Researcher: The binder covers a mostly helical surface of an alphaproteobacterial shikimate kinase, where aromatic and small nonpolar side chains lie among charged ones.

The target sequence is: MDKNIKASFDKSDGNSGETPDFVPDQPIVLVGLMGVGKTTVGRRLAKRLGLGFVDADEEIEQAAGLTVEEIFSRFGEDYFRDGERRVIARLMEGERQIIATGGGAFMNDETRALILEKAISIWLDADLETLVKRVARRNTRPLLKTGDPAKILAELAAVRNPVYATAHIHVTGNDSPHEITVEKIIEALQR

The starting 93-residue minibinder is: EREEIKKKIDDFIESGGKTIKLTKEQGMFFFKSTADFIKRMGSMDKISVSLQEKDDGTWDLNINYPLELKPLLHFHLNFALDNYMHWRKRKSQ

A model of the two together, with the target as the first chain:
């Protein structure tokens, strides 16, 4: 009766000592604001599911031969979003894997439509206070250095959260350890 | 294979040329990719692309562009190469 619970938690015969009960057929795409923990949660989720993990911004940089900042500076946002769409599209057509996206990727209509069609999209959410605390601990994005981080994040959330809400799955990980967020995601995928 | 195509792209950009000589498969992929890029960007109405089979069985990808757009074309072609190699790897599996 409860062996499925132990198999999804404890080691069973399998690679890395973990063999989860469910592995989705589709790639998994994580969306959400900066500071929500997409990369940390994504890496842990990938380990739990026996899947690969990729960060779309890193893949964009490798394809372009430039940093995200350089792409924005030289070509502007529209061309960055075009390159971003092209990279995310190919990542979803490859191996089944967990794809962490930059905070603005899901805002692009075409990229969002492609993600909704071809992947399981997961909105990782946290309340504003949690995001502000996490961002304040690090020397982070230049946008946040130009003003009050709480105000900037609140404005971004007001614009972006209605769009993130169109993702297939919504998970909130406010004060919880990231491991709890991973468990919530796994439970949601099993439905 | 990636390195070979990348050298052709880099030489094309460096020389200010109009033509990249490719295989049929490469040419068709890069033509579609470049045509899609031109259409999507709208402000790129000064770039045109065509594909021509040659008598020797090679294919010429012809790109007509003003020289000030050279860095943008190079940027596009790097993404196109990355996507081509991924698509090629999947197809060969």
């Amino acid at each position: 009766m409860d062996k499925n619970i132990k198999a999804s938690f404890d080691k069973s015969d399998g690679n890395s000592g973990e063999t989860p009960d469910f592995v989705p057929d589709q790639p998994i795409v994580l969306v959400g604001l900066m500071g929500v923990g997409k990369t940390t949660v994504g890496r842990r989720l990938a380990k739990r599911l026996g899947l690969g993990f990729v960060d779309a911004d890193e893949e964009i940089e490798q394809a372009a031969g430039l940093t995200v900042e350089e792409i924005f500076s030289r070509f502007g946002e529209d061309y960055f979003r075009d390159g971003e769409r092209r990279v995310i599209a190919r990542l979803m057509e490859g191996e089944r894997q967990i794809i962490a996206t930059g905070g603005g990727a899901f805002m692009n209509d075409e990229t969002r439509a492609l993600i909704l069609e071809k992947a399981i999209s997961i909105w990782l959410d946290a309340d504003l206070e949690t995001l502000v605390k996490r961002v304040a601990r690090r020397n982070t994005r230049p946008l946040l250095k130009t003003g009050d981080p709480a105000k900037i994040l609140a404005e971004l959330a007001a614009v972006r959260n209605p769009v993130y809400a169109t993702a297939h799955i919504h998970v909130t990980g406010n004060d919880s350890p990231h491991e709890i967020t991973v468990e919530k995601i796994i439970e949601a995928l099993q439905r | 294979e990636r390195e070979e195509i990348k050298k052709k792209i880099d030489d094309f950009i460096e020389s200010g040329g109009k033509t990249i000589k490719l295989t049929k498969e490469q040419g068709m992929f890069f033509f579609k990719s470049t045509a899609d890029f031109i259409k999507r960007m709208g402000s790129m109405d000064k770039i045109s692309v065509s594909l021509q089979e040659k008598d020797d069985g090679t294919w010429d990808l012809n790109i007509n562009y003003p020289l000030e757009l050279k860095p943008l074309l190079h940027f596009h072609l790097n993404f196109a190469l990355d996507n081509y190699m991924h698509w090629r790897k999947r197809k060969s599996q």

Modeller: The binder meets that surface mainly through its second and third helices. All structures and outcomes here are computed predictions, and none comes from an assay.

Researcher: Is mutating binder phenylalanine 75 to tyrosine neutral for binding?

Modeller: No, it is predicted to be highly beneficial, and this becomes the working design. The third-helix ring still lies against target Ile71, Phe75 and Tyr79, and now reaches Ala64. Its new hydroxyl hydrogen-bonds to the backbone of target Tyr79, probably anchoring the ring.

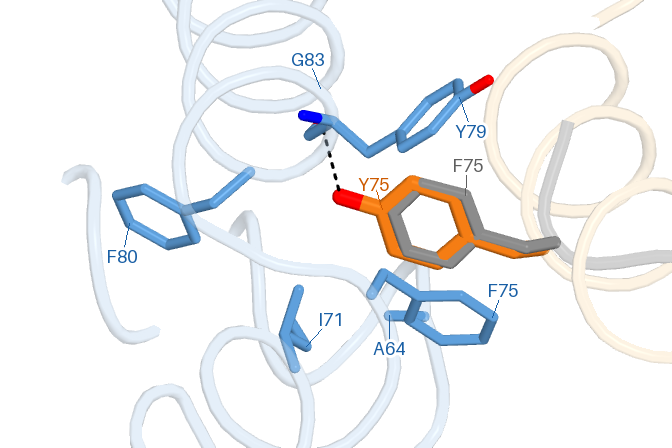
Phenylalanine 75 to tyrosine, with the old side chain gray, the new orange, and target residues including Ile71, Phe75 and Tyr79 blue. In every panel, a dashed line is a polar contact in that particular model; the discussion ignores those that don't recur across predictions.

Researcher: Does phenylalanine 79 to threonine, with aspartate 82 to alanine, give the target a stronger partner?

Modeller: No, a far weaker one is predicted, with no reliable placement on the target. Binder Phe79 normally covers target Ile60, Ala63, Ala64, Gly83 and Val87, while binder Asp82 pairs with target Arg90. This mutant cannot separate the two third-helix changes.

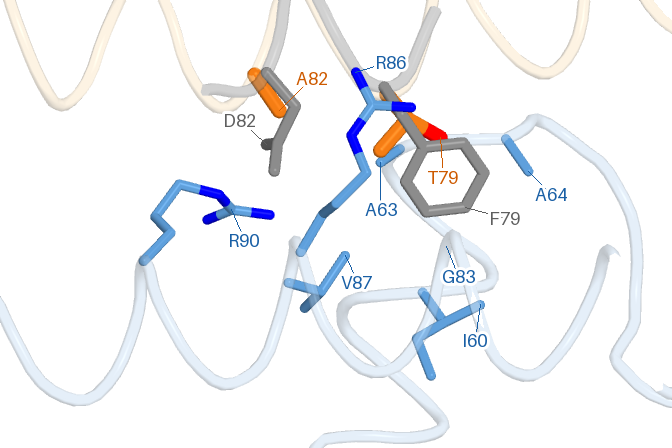
Phenylalanine 79 to threonine and aspartate 82 to alanine, with target Ala63, Val87 and Arg90.

Researcher: Does arginine 40 to serine strengthen or weaken the complex?

Modeller: It weakens the modelled complex. This second-helix arginine forms salt bridges with target Asp82 and Glu110, which apparently outweigh its closeness to the positive target Arg85. Short, uncharged serine only grazes that aspartate.

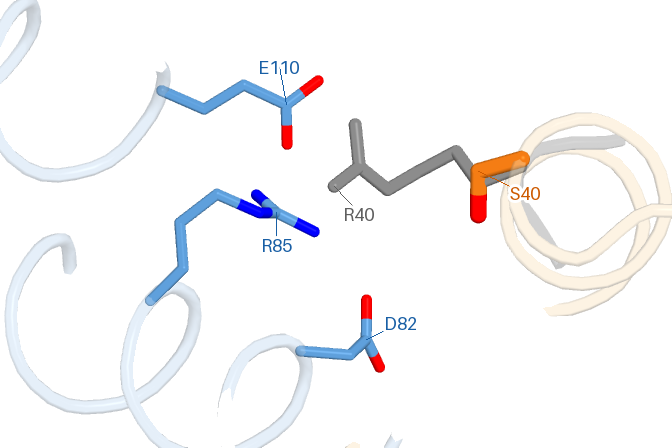
Arginine 40 to serine, with target Asp82, Arg85 and Glu110.

Researcher: How does binding shift, if at all, with proline 71 to glutamate?

Modeller: Predicted binding shifts upward, and the working design takes the mutation. Both residues rest against target Phe75 from the third helix, so direct contacts don't explain the gain. Attraction to nearby target Arg74 may contribute.

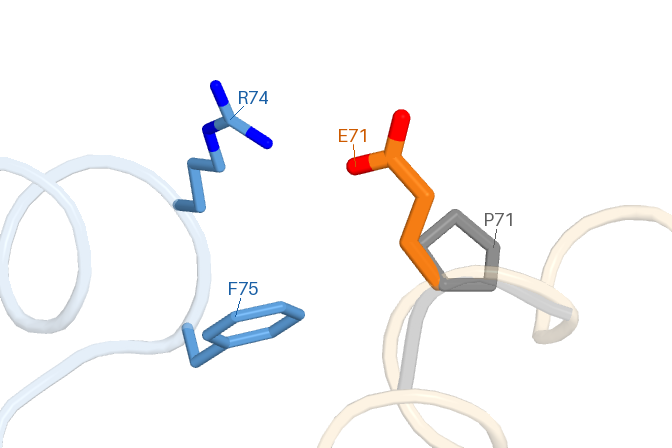
Proline 71 to glutamate, with target Arg74 and Phe75.

Researcher: Does methionine 41 to asparagine, with leucine 72 to valine, outperform the working design?

Modeller: No, predicted binding is on par, so neither is kept. On the second helix, Met41 touches target Asp78, Tyr79 and Asp82, whereas asparagine retains only Tyr79. Binder Arg40 also loses its bridge to target Asp82. On the third helix, valine preserves leucine's contacts with target Phe75 and Tyr79.

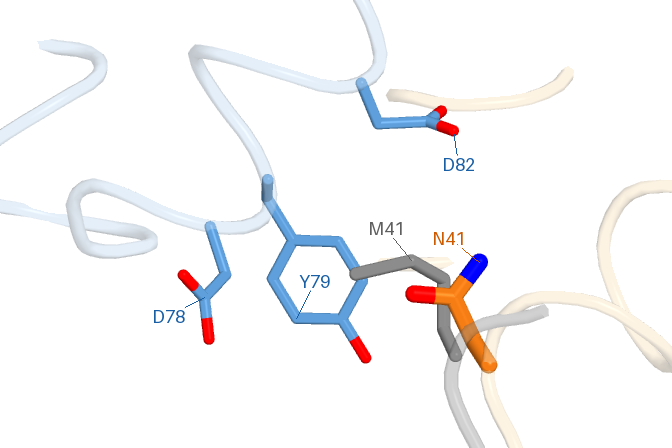
Methionine 41 to asparagine, with target Asp78, Tyr79 and Asp82.

Researcher: Is glutamate 71 to valine a neutral change?

Modeller: No, it is predicted to be detrimental. Valine still meets target Phe75, though hydrogen bonds shift elsewhere and binder His76 loses one to target Arg86. With proline and valine both trailing glutamate, negative charge seems useful here.

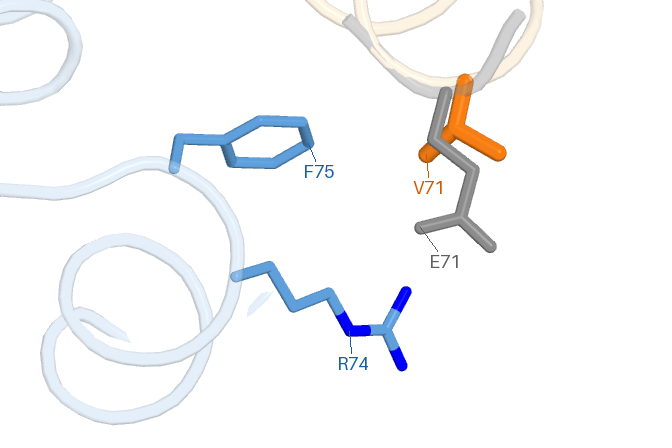
Glutamate 71 to valine, with target Arg74 and Phe75.

Researcher: Do methionine 41 to alanine and leucine 72 to alanine make a stronger partner?

Modeller: No, a much weaker one in the prediction. Binder Ala41 makes no lasting contact, and Ala72 keeps target Tyr79 but loses Phe75. Among other shifts, binder Arg40 loses a salt bridge and Glu71 gains one. Two methyl groups probably cover the target's aromatic patch too thinly.

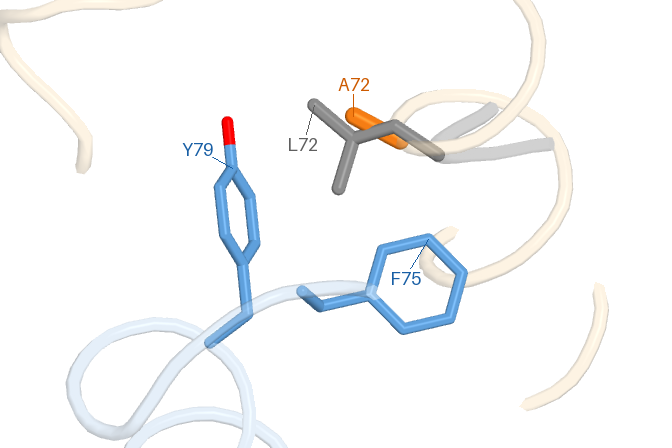
Leucine 72 to alanine, with target Phe75 and Tyr79.

Researcher: Does methionine 41 to leucine, with glutamate 71 to asparagine, strengthen or weaken the complex?

Modeller: It greatly weakens the predicted complex, and the binder sits differently. Its Leu41 meets target Arg74 and Phe75 instead of methionine's partners, while its Asn71 leaves target Phe75 to brush Gln62, Ala63 and Ala64. Neither mutation can be blamed alone.

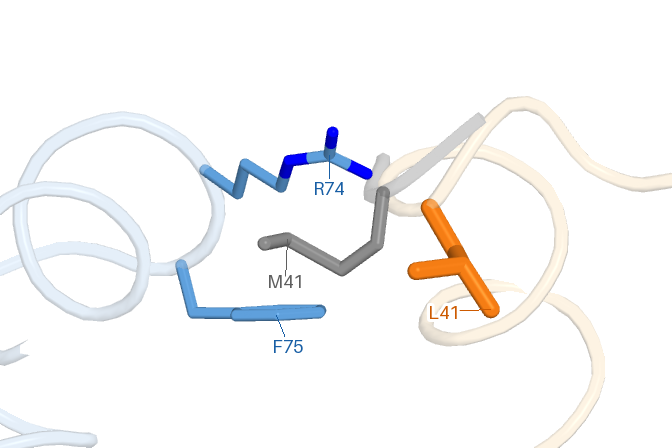
Methionine 41 to leucine, with target Arg74 and Phe75 and the old binder overlaid on the new pose.

Researcher: How does binding respond to aspartate 82 to alanine alone?

Modeller: Computed binding hardly shifts, and the working design stays. Alanine gives up the salt bridge to target Arg90 and most contact with target Ala63. Binder Asn83 gains a hydrogen bond to that arginine, perhaps compensating.

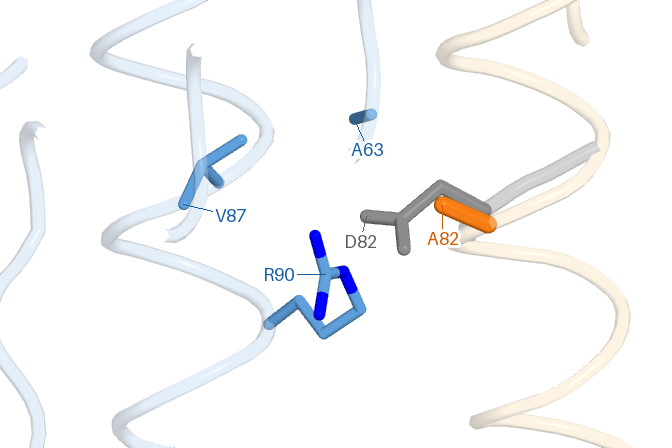
Aspartate 82 to alanine, with target Ala63, Val87 and Arg90.

Researcher: Does the phenylalanine 79 to tyrosine mutant outperform the working design?

Modeller: No, it is predicted to underperform. The ring keeps most neighbours but loses target Ile60, suggesting that a hydroxyl suits this largely nonpolar patch poorly.

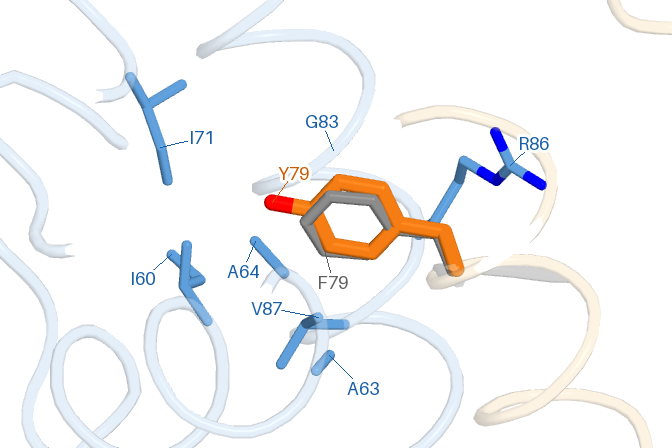
Phenylalanine 79 to tyrosine, with target Ile60, Ala63, Ala64 and Val87.

Researcher: Is tyrosine 75 to phenylalanine, with aspartate 82 to glutamate, neutral?

Modeller: No, the predicted loss is large. Phenylalanine cannot hydrogen-bond to the backbone of target Tyr79, and glutamate touches target Ala63 without bridging to Arg90. The binder's own Arg90 also loses its bridge to target Glu93, so several losses may contribute.

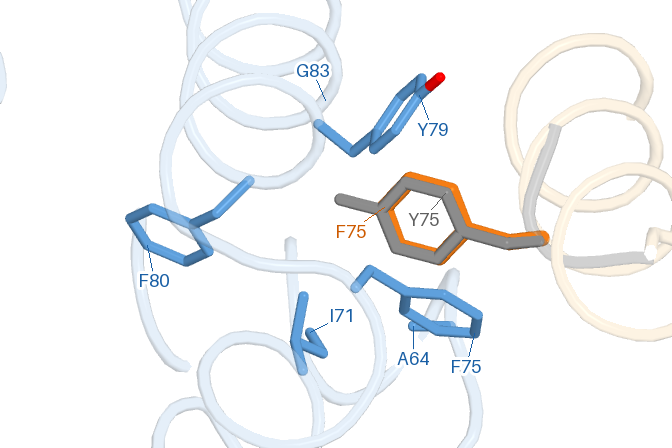
Tyrosine 75 to phenylalanine, with target Ala64, Ile71, Phe75 and Tyr79.

Researcher: Does leucine 72 to aspartate give the target a stronger partner?

Modeller: No, a far weaker one is expected, and no dependable pose emerges. Leucine lies against target Phe75 and Tyr79, where burying a charge would probably be costly.

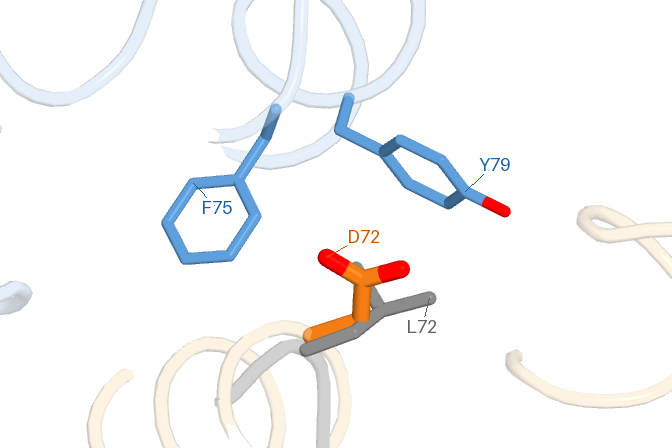
Leucine 72 to aspartate, overlaid on the earlier pose, with target Phe75 and Tyr79.

Researcher: Does tyrosine 65 to phenylalanine strengthen or weaken the complex?

Modeller: It does neither in the model, and is not kept. Neither ring makes steady contact with the target from this binder loop.

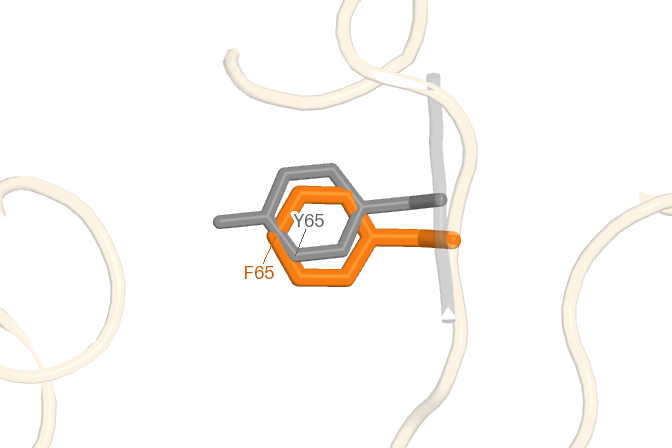
Tyrosine 65 to phenylalanine, with no target residue close enough to draw.

Researcher: How does binding shift, if at all, with tyrosine 75 to phenylalanine alone?

Modeller: Predicted binding falls sharply. The ring still touches target Ala64, Ile71, Phe75 and Tyr79, which points to the missing backbone hydrogen bond as the cause.

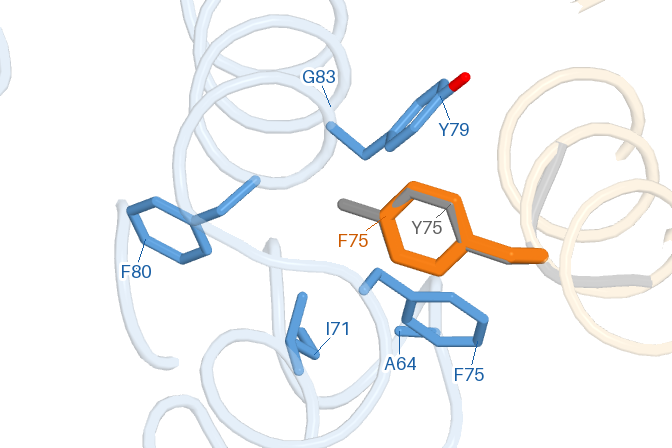
Tyrosine 75 to phenylalanine, with target Ile71, Phe75, Tyr79 and Phe80.

Researcher: Does phenylalanine 79 to isoleucine, with aspartate 82 to alanine, outperform the working design?

Modeller: Yes, it is predicted to, and both mutations are carried forward. Isoleucine touches only target Arg86 and Val87, and alanine drops the bridge to target Arg90. Among other shifts, binder Glu71 gains a bridge to target Arg74. Since the alanine alone is neutral, isoleucine probably supplies the gain, although its reduced packing doesn't explain why.

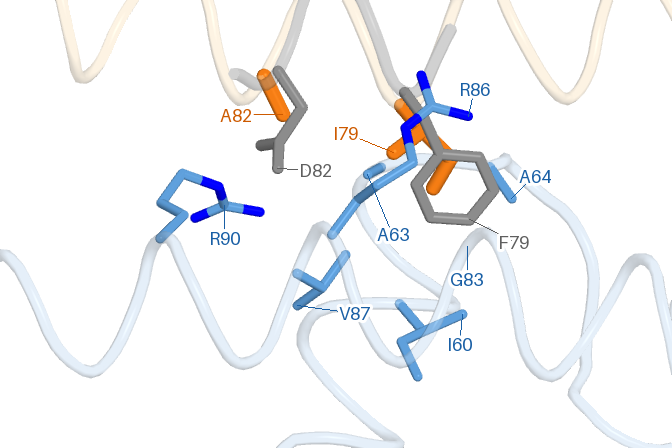
Phenylalanine 79 to isoleucine and aspartate 82 to alanine, with target Arg86, Val87 and Arg90.

Researcher: Is leucine 72 to proline neutral?

Modeller: Yes, it is predicted to be neutral, and leucine stays. Proline keeps the contacts with target Phe75 and Tyr79, while binder Tyr75 moves its hydrogen bond to the backbone of target Phe80. Proline often disrupts helices, but may be tolerated this early in one.

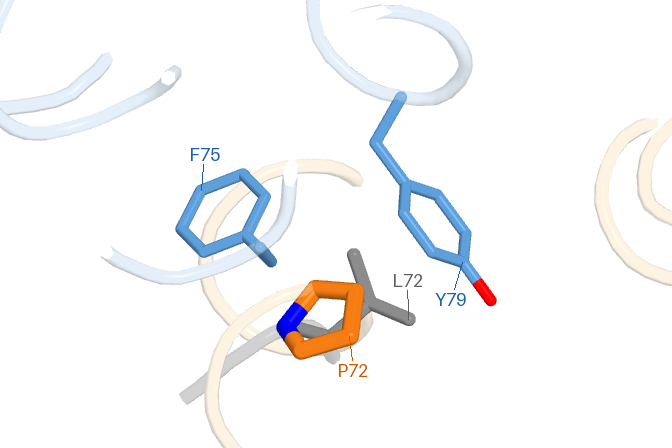
Leucine 72 to proline, with target Phe75 and Tyr79.

Researcher: Do arginine 40 to asparagine and isoleucine 79 to phenylalanine make a stronger partner?

Modeller: No, a much weaker one is predicted. Asparagine loses the bridges to target Asp82 and Glu110, while phenylalanine regains broad packing around target Ile60 and Ala64. Earlier mutants suggest that both changes could hurt.

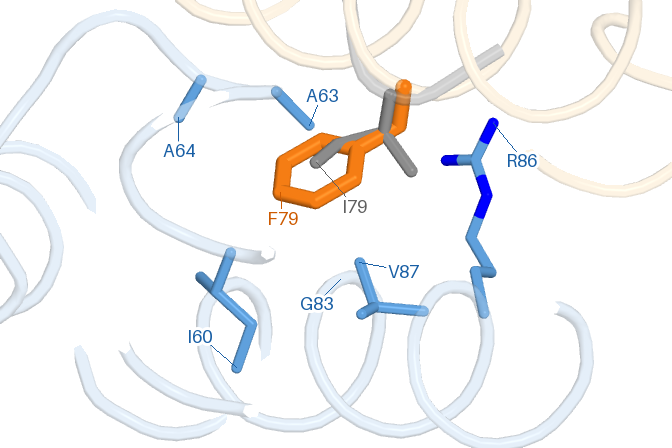
Isoleucine 79 to phenylalanine, with target Ile60, Ala64, Arg86 and Val87.

Researcher: Does histidine 76 to aspartate, with asparagine 83 to glutamate, strengthen or weaken the complex?

Modeller: Neither, by prediction, so the working design stands. Both third-helix acids form salt bridges with target Arg86, replacing hydrogen bonds. However, binder Asp76 sits near the like-charged target Asp82, and binder Arg40 loses its bridge to target Glu110, so the effects may cancel.

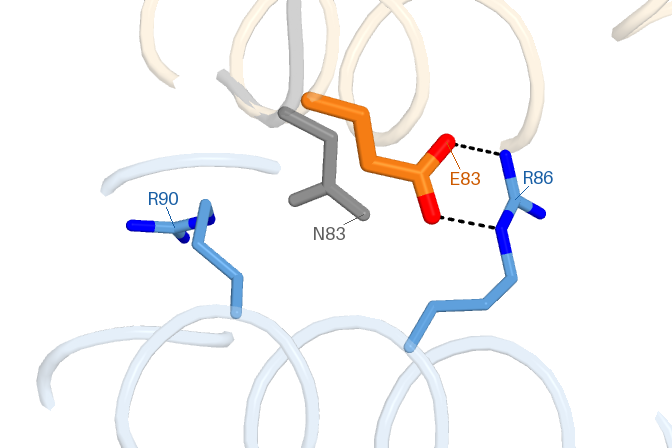
Asparagine 83 to glutamate, with target Arg86 and Arg90.

Researcher: Which design is best overall?

Modeller: The one combining proline 71 to glutamate, phenylalanine 75 to tyrosine, phenylalanine 79 to isoleucine and aspartate 82 to alanine. It is predicted to bind far better than the start, with a confidently modelled interface.

Its sequence is: EREEIKKKIDDFIESGGKTIKLTKEQGMFFFKSTADFIKRMGSMDKISVSLQEKDDGTWDLNINYPLELKELLHYHLNIALANYMHWRKRKSQ

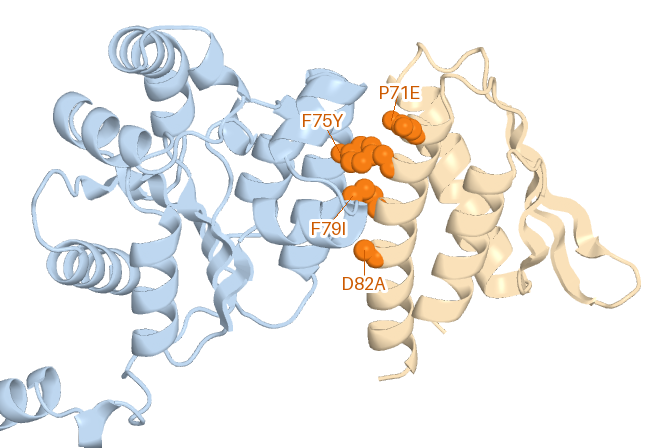
The final complex, with the target pale blue, the binder pale orange and side chains that differ from the start as orange spheres.

Researcher: What does this target want from a binder?

Modeller: The predictions most clearly favor tyrosine at binder position 75, packed among nonpolar residues and hydrogen-bonded to the target backbone. They also favor arginine at binder position 40, facing target Asp82 and Glu110, and glutamate at 71, near target Arg74. Binder position 79 prefers a nonpolar side chain, with isoleucine best alongside Ala82, and the salt bridge from position 82 appears dispensable.

Binder positions 41 and 72 cover the patch around target Phe75 and Tyr79, and tolerate some substitution. Binder His76, Asn83, His86 and Arg90 provide polar partners for target Arg86, Arg90 and Glu93. On the binder, the predictions argue against shrinking both 41 and 72 to alanine, placing aspartate at 72, replacing Arg40 with a short neutral residue, adding a hydroxyl at 79 or removing the one at 75.